Mutating a nanobody against a phosphopantetheine-binding protein

The target was a phosphopantetheine-binding protein from Paenibacillus, or possibly one domain of it. The site lay along a helix and the loop that followed, mixing nonpolar side chains with acidic ones. The binder was a nanobody, numbered here sequentially along its chain. All structures and binding outcomes were computed predictions, and none came from an assay.

Target sequence: MNRDQCKQQLLEVMRTKLNLHHIERLEEKMHLQEELRIDSVTLIQLLVYIELEMGYEVPDEDIEPSTFKTVEGLIDFIATLERNDLHQVSVQSNTEDKQ

Starting nanobody: QVQLQESGGGTVQPGGSLKLSCSAAPESTSSIIFMGWFRQAPGQEREFVAGIRRSNGRIYYADSVKGRFTISRDNAMNAVYLQMNSVKAEDTAVYYCAALRPDDDDSSYRLPVYWGQGTQVTVSS

Predicted complex (target, then binder):
């Protein structure tokens, strides 16, 4: 997923799942709290949504502080999650016994 | 529907340490997907401090506390603990335990936040 597609997915989650309808578009330099008015509680809900709704798993430690500050940080965070999609594909691959 | 019990708040000197505890009723813990701590100082918005994701054990810290506070959990994720070290005056706040549990409504999938009552931490000489 390229960065423009990632921005579009983020915008959709923000507007449809978190009801942040005051946000009409995202630019990478925008600040999540100061410009987009996403408070700390909503930001944690967003991070959890990214893992559950978008099908990503959070990697090991070292979540960078910039992840919580700007759209750019959030996109970079999502890029690290995509590197872990291999676990998700492997889990899905089994089975197919459709009875 | 999730009930959280906090303890450990109090007064501490600058540079000192304090440990907060929060527990959830066992029946609700299997569906909790995130537990952690927020804080609110007078006249400010409630801000995230630290939290733990259930599925993978991932730990999150706010930049303002990283390196000074440590969050941990028991094996069953029934409780989380916040070890506050090297505390500063700006850490003075009411600390709230928080749990995120998905709404059972499959069609809307919502993540309501369940809050404890809060415990006061005061850093003063």
């Amino acid at each position: 997923m390229n960065r423009d597609q990632c921005k579009q997915q983020l915008l959709e989650v923000m507007r449809t799942k978190l009801n942040l309808h005051h946000i009409e578009r995202l630019e990478e330099k925008m600040h999540l709290q100061e410009e987009l008015r996403i408070d700390s509680v909503t930001l944690i809900q967003l991070l959890v949504y990214i893992e559950l709704e978008m099908g990503y798993e959070v990697p090991d430690e070292d979540i960078e502080p910039s992840t919580f500050k700007t759209v750019e940080g959030l996109i970079d965070f999502i890029a690290t999650l995509e590197r872990n999609d291999l676990h998700q594909v492997s889990v899905q691959s089994n089975t197919e016994d459709k009875q | 529907q999730v009930q959280l019990q906090e303890s450990g708040g109090g007064t501490v000197q600058p540079g000192g340490s304090l440990k907060l505890s929060c527990s959830a009723a066992p029946e609700s813990t299997s569906s909790i997907i995130f537990m952690g701590w927020f804080r609110q100082a007078p006249g400010q918005e409630r801000e995230f401090v630290a939290g733990i994701r259930r599925s993978n054990g991932r730990i999150y810290y706010a930049d303002s506390v990283k390196g000074r506070f440590t969050i941990s959990r028991d094996n069953a994720m029934n409780a989380v603990y916040l070890q506050m070290n090297s505390v500063k005056a700006e850490d003075t706040a009411v600390y709230y335990c928080a749990a995120l549990r998905p709404d059972d409504d499959d069609s809307s999938y919502r993540l309501p936040v369940y809050w404890g009552q809060g415990t006061q931490v005061t850093v003063s000489s």

At the start, the binder's CDR1, CDR3 and framework lay against the target helix around Val41, Ile44, Gln45, Val48 and Tyr49. CDR2 reached Glu51, Leu52 and the loop running to Ile63. Each variant carried one new mutation in the binder and was compared with the incumbent, the best design up to that point.

Summary for S55V: a neutral change in predicted binding. Ser55 in CDR2 had no stable contact with the target, and valine only grazed the target's Glu57. So marginal a contact probably added little, and the starting design remained the incumbent.

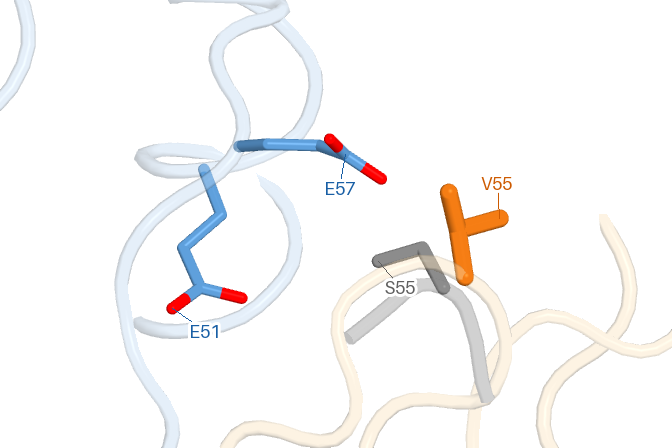
S55V near the target's Glu51 and Glu57, with the old side chain gray, the new one orange and target residues blue. Dashes in these pictures mark polar contacts in a single prediction; the text goes by what most predictions agree on, which may be fewer bonds.

The S108D form of the binder was predicted to grip the target about as tightly. In CDR3, serine and aspartate alike only brushed the target's Lys17, so the opposite charges formed no salt bridge. Binder Ile33 gained packing on target Leu52, and binder Arg58 on target Phe77, without evident benefit. The mutation was not kept.

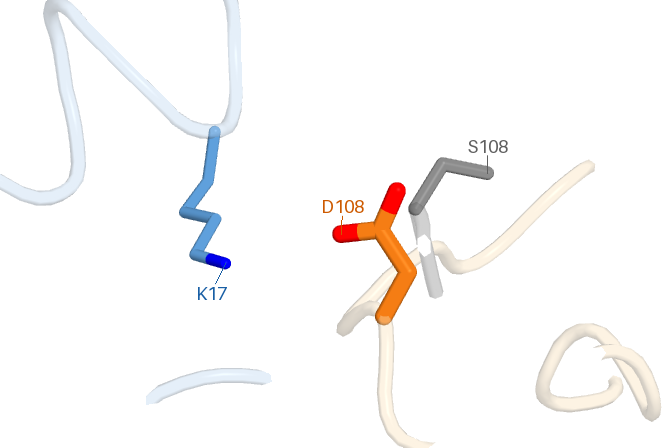
S108D beside the target's Lys17.

The L111A variant probably bound worse, according to the prediction. Leu111 in CDR3 had packed on the target's Val48 and Tyr49 while its backbone hydrogen-bonded to Gln45. With alanine, no reliable binding arrangement emerged. A methyl group presumably could not cover the nonpolar surface that leucine had covered, and leucine stayed.

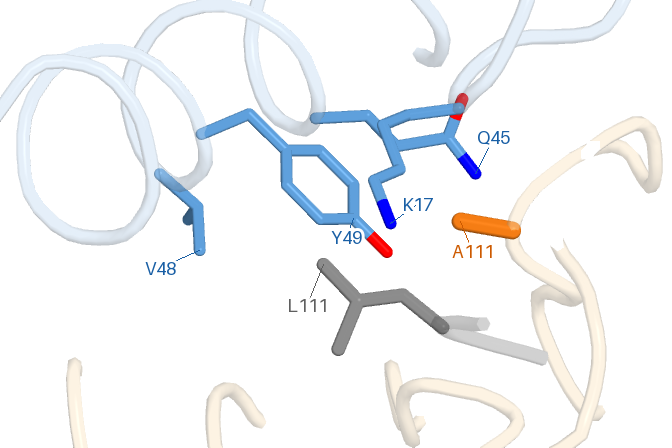
L111A with the target's Lys17, Gln45, Val48 and Tyr49.

Summary for V113N: a predicted setback. Val113 in CDR3 had rested against the target's Gln45, and the asparagine variant could not be placed with confidence. Although glutamine ends in an amide, its methylene groups can pack against a nonpolar neighbor, which may explain why valine served better and was retained.

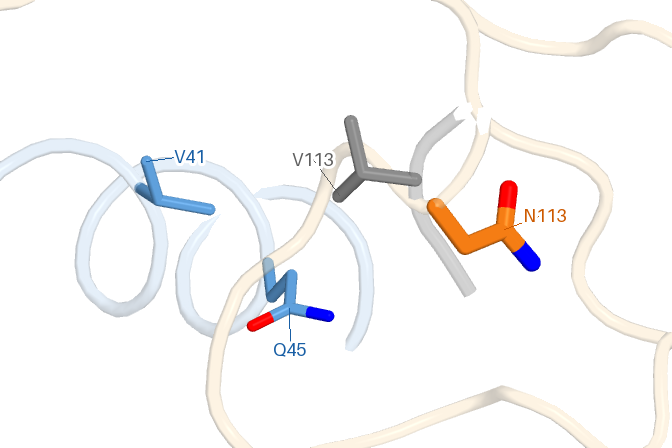
V113N laid onto the earlier design's pose, with the target's Val41 and Gln45.

The L100G form was expected to hold the target less tightly. Leu100 in CDR3 had packed on the target's Gln45 and Val48, whereas glycine left the pose uncertain. Removing the side chain probably opened a gap against the helix and may also have loosened the loop. The mutation was discarded.

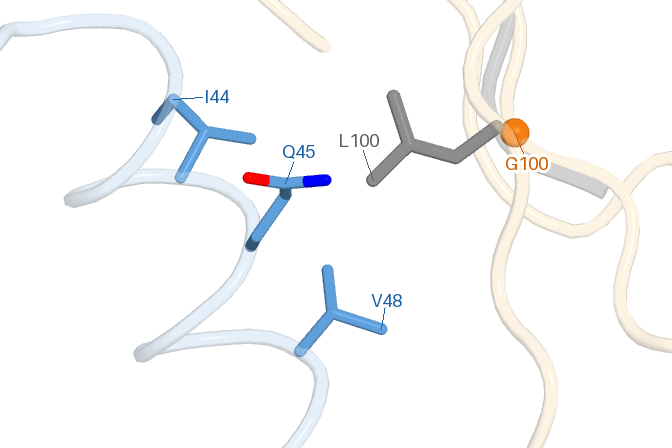
L100G laid onto the earlier design's pose, with the target's Ile44, Gln45 and Val48.

The S108H variant likely bound worse in the modelling and was dropped. Ser108 had made only glancing contact with the target's Lys17, yet histidine gave no dependable complex. The contacts did not explain this result.

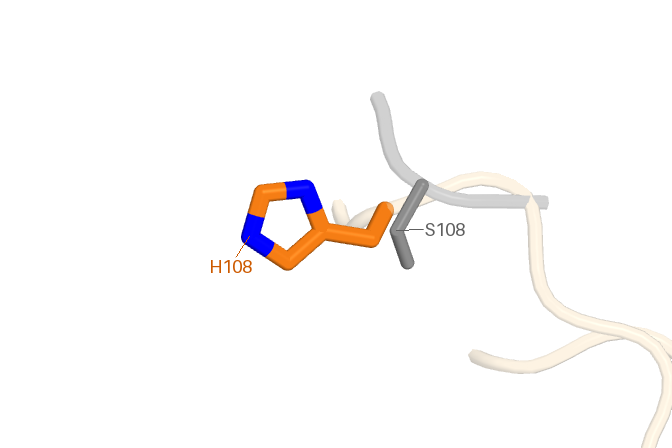
S108H, with no target residue close enough to be drawn.

Summary for V113H: a loss in predicted binding. Valine's packing on the target's Gln45 again gave way to an uncertain pose. Asparagine and histidine are both more polar than valine and lack its branching next to the backbone, so a compact nonpolar residue seemed to suit this spot. The incumbent stood.

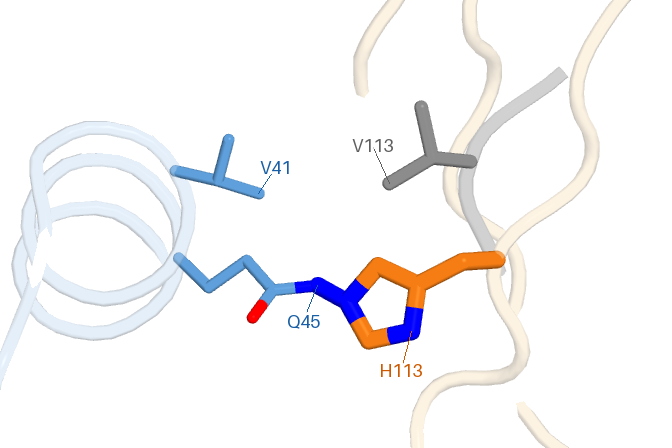
V113H with the target's Val41 and Gln45.

The S55Q form was predicted to grip the target more tightly, and it became the incumbent. Neither serine nor glutamine held a persistent target contact, and the backbone hydrogen bond from binder Tyr109 to target Tyr49 disappeared. Glutamine offers more reach and hydrogen-bonding capacity than valine, but the contacts at this stage did not account for the gain.

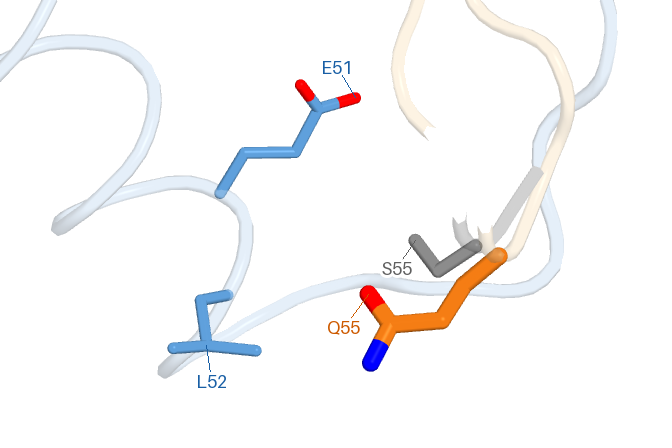
S55Q near the target's Glu51 and Leu52.

The Y109A variant probably bound about equally, by prediction. In the incumbent, this CDR3 tyrosine only skimmed the target's Lys17 and Tyr49, and alanine lightly touched the stretch from Thr16 to Asn19. Binder Arg110 gained packing on target Leu18 and Asn19, and binder Arg58 a hydrogen bond to the backbone of target Val58. Binder Tyr60 lost its packing on target Phe68, and binder Asp63 its salt bridge to target Lys69. These shifts may have cancelled, and the mutation was not adopted.

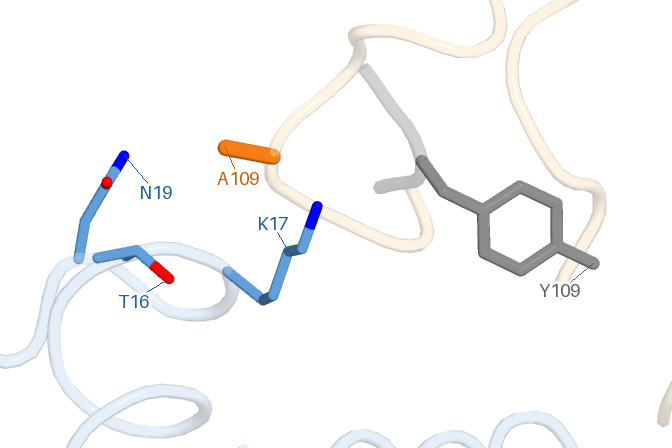
Y109A, with the old binder laid onto the new pose, near the target's Thr16, Lys17 and Asn19.

Summary for L111T: a large predicted setback. Leucine's contacts with the target's Gln45, Val48 and Tyr49 gave way to no convincing pose. Threonine is shorter and carries a hydroxyl, so it probably both underfilled the space and brought a polar group to a nonpolar patch. Leucine was kept.

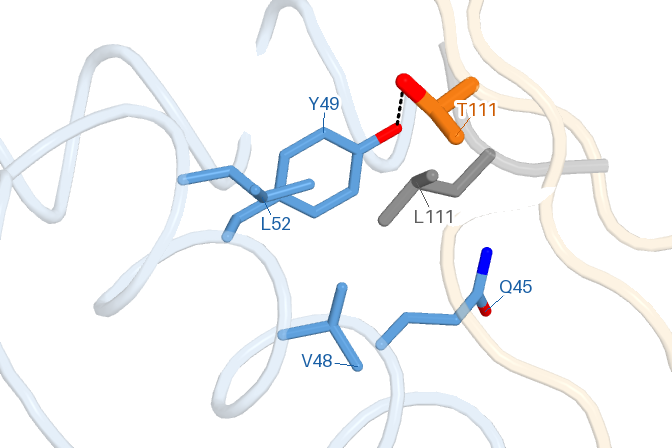
L111T with the target's Gln45, Val48, Tyr49 and Leu52.

The F34S form was computed to hold the target far less tightly and was rejected. Phe34 in CDR1 had lain on the target's Ile44 and Val48, roughly one helical turn apart. With serine the complex became uncertain, presumably because a small polar side chain could not replace a ring spanning both.

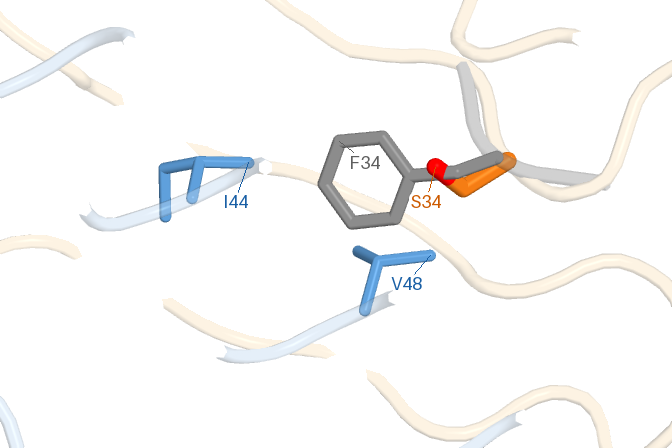
F34S laid onto the earlier design's pose, with the target's Ile44 and Val48.

The L100V variant probably bound far worse, as modelled. Leucine had reached the target's Gln45 and Val48, but valine yielded no trustworthy pose. Together with the glycine result, this suggested that leucine's length and shape mattered, and that nonpolar character alone was insufficient. The incumbent was unchanged.

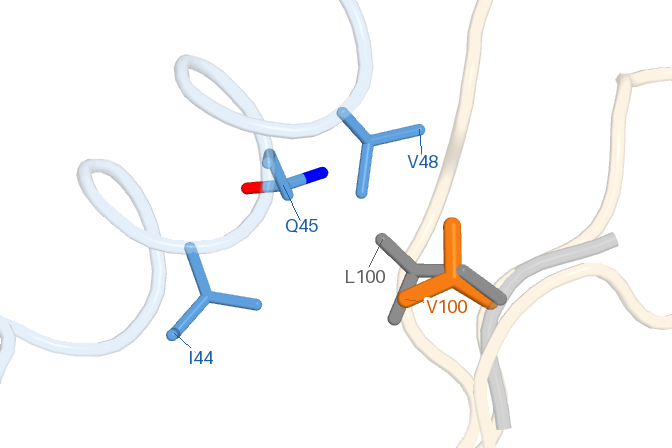
L100V with the target's Ile44, Gln45 and Val48.

Summary for L111Y: a step back in predicted binding. Tyrosine gave no reliable pose where leucine had fitted against the target's Val48 and Tyr49. Since two smaller residues and now a larger one had all fared worse, the space seemed to call for a medium-sized aliphatic side chain. Leucine again stayed.

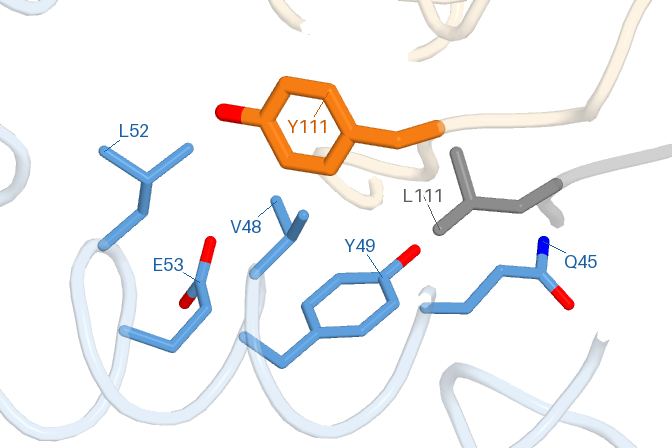
L111Y with the target's Gln45, Val48, Tyr49, Leu52 and Glu53.

The Y60E form was predicted to grip the target much less tightly. In the incumbent, Tyr60 of CDR2 packed on the target's Leu47, Ile63 and Phe68 and hydrogen-bonded to Glu51. Glutamate left the binding arrangement unresolved. It removed the ring and would probably have put a negative charge among nonpolar residues and near another carboxylate. It was not carried forward.

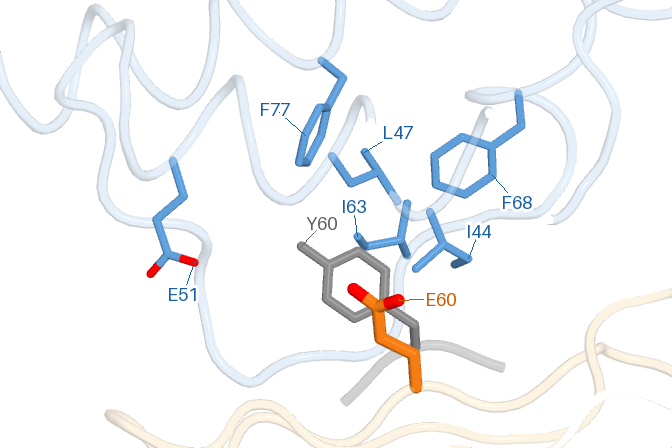
Y60E with the target's Ile44, Leu47, Glu51, Ile63, Phe68 and Phe77.

The R53L variant probably bound better, going by the prediction, and became the incumbent. Arg53 in CDR2 had formed a salt bridge with the target's Glu51, whereas leucine packed on Glu51 and Leu52. Binder Ile59 gained a backbone-to-backbone hydrogen bond with target Ile63, and binder Tyr61 packed on target Asp62, while binder Ile33 lost contact with target Val48. An exposed salt bridge competes with water, so nonpolar packing and closer contact with the loop may have been worth more.

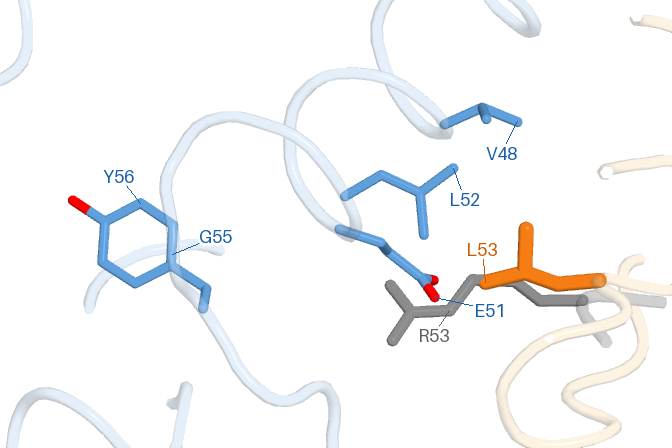
R53L with the target's Val48, Glu51, Leu52, Gly55 and Tyr56.

Summary for R58D: little change in predicted binding. Arg58 in CDR2 had a salt bridge to the target's Glu51, hydrogen bonds to the backbone of Val58, Pro59 and Glu61, and packing on Val58 and Ile63. Aspartate merely packed on Glu51, bringing like charges together. The contacts did not explain this tolerance, and they showed that a richly connected residue need not be decisive. Arginine was retained.

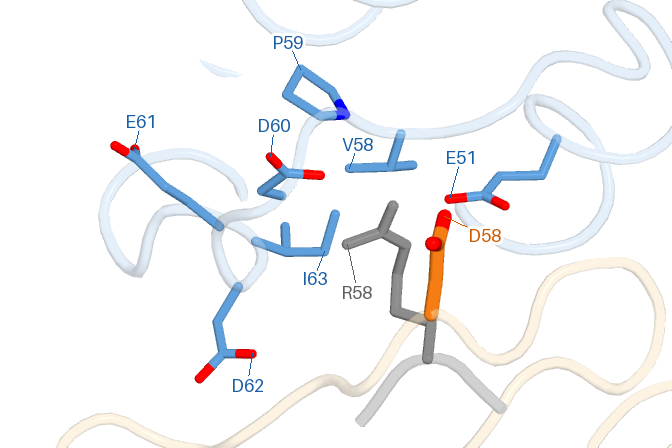
R58D with the target's Glu51 and the loop from Val58 to Ile63.

The I59F form was expected to hold the target less tightly. Both residues at this CDR2 position made the backbone hydrogen bond to target Ile63, so the ring added no contact. Binder Leu111 gained a backbone hydrogen bond to target Tyr49, but binder Arg58 lost its bond to the backbone of target Glu61. The bulkier residue may have disturbed the fit along the loop, and isoleucine stayed.

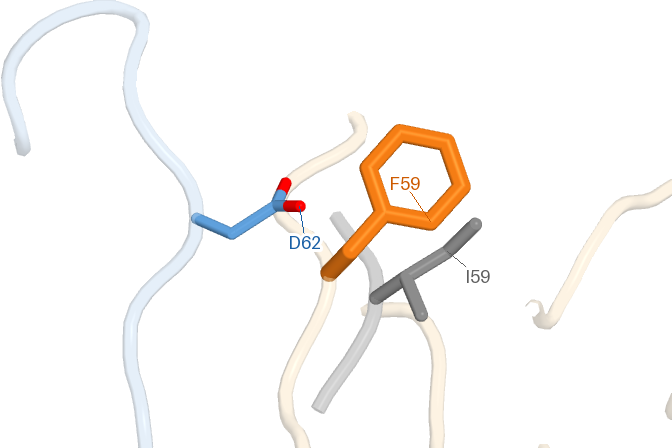
I59F beside the target's Asp62.

The S108W variant likely bound better in the modelling and took over as incumbent. Ser108 by then had no lasting target contact, and tryptophan just brushed the target's Tyr49. Binder Arg58 traded packing on target Val58 for Glu51, and binder Lys66 lost a salt bridge to target Glu64. So light a touch hardly explained the gain, and the earlier histidine result argued against a simple preference for rings.

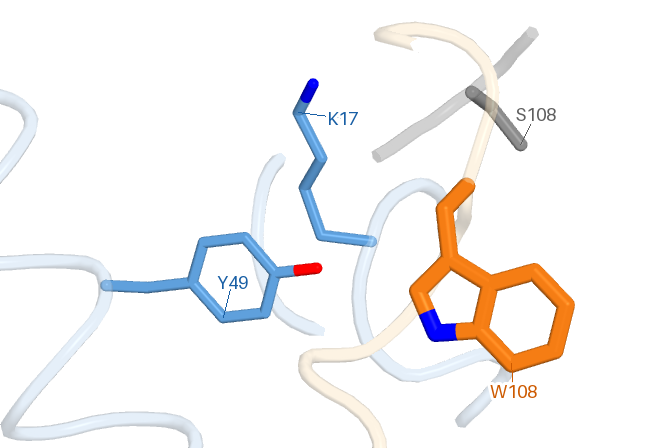
S108W with the target's Lys17 and Tyr49.

Summary for I33D: a predicted improvement, which was kept. In CDR1, isoleucine and aspartate both packed on the target's Leu52. New packing joined binder Phe48 to target Pro65, binder Ile59 to target Asp62, and binder Tyr60 to target Val48. Binder Phe38 lost its packing on target Ser40, and binder Asp63 on target Pro65. Aspartate is no natural partner for leucine, so the benefit may have come from a small resettling of the interface.

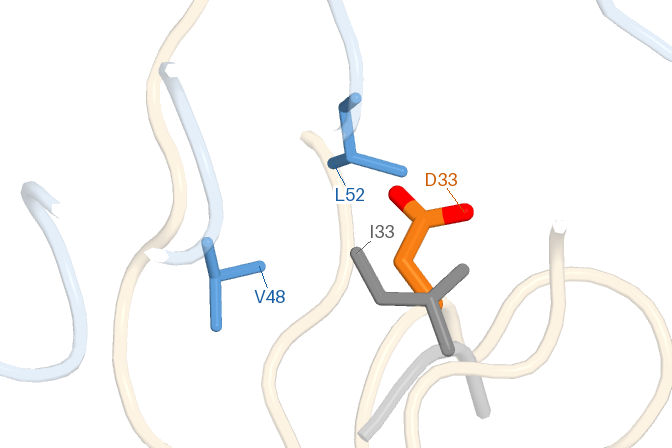
I33D with the target's Val48 and Leu52.

The best design overall combined S55Q, R53L, S108W and I33D. It was predicted to bind far better than the starting nanobody, with a confidently modelled interface.

Final sequence: QVQLQESGGGTVQPGGSLKLSCSAAPESTSSIDFMGWFRQAPGQEREFVAGILRQNGRIYYADSVKGRFTISRDNAMNAVYLQMNSVKAEDTAVYYCAALRPDDDDSWYRLPVYWGQGTQVTVSS

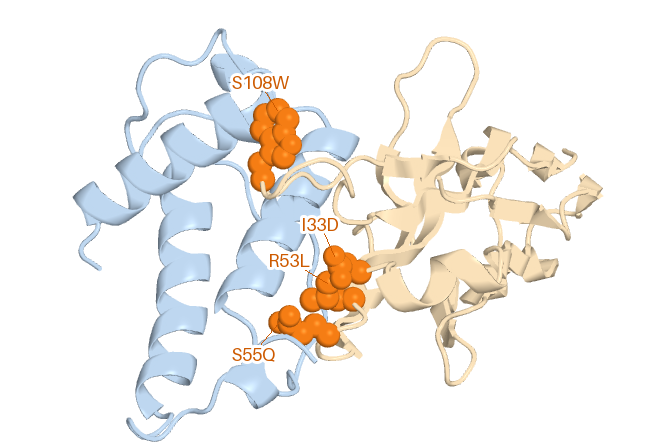
The whole final complex, with the target pale blue, the binder pale orange and the side chains that differ from the start as orange spheres.

The predictions favored, above all, close nonpolar packing on the target helix around Ile44, Gln45, Val48 and Tyr49. In the binder, that meant phenylalanine at 34, leucine at 100 and 111, and a compact valine at 113. Framework residues Phe38, Phe48 and Trp115 covered the target's Val41 and Ile44, although they were never varied.

Toward the target's Glu51 and the loop beyond, the predictions favored the binder's Tyr60, with its ring on nonpolar residues and its hydroxyl available to Glu51, along with leucine at 53 and isoleucine at 59. They also favored glutamine at 55, which in the final complex packed on the target's Leu52 and hydrogen-bonded to the backbone of Glu51 and Gly55. Aspartate at 33 and tryptophan at 108 were preferred for less clear reasons, while positions 58 and 109 each tolerated a drastic substitution.

The changes to avoid, by these predictions, were smaller or more polar residues at binder positions 34, 100, 111 and 113, an aromatic ring at 59 or 111, histidine at 108, and an acid at 60. On this target, side-chain fit appeared to matter more than charge pairing.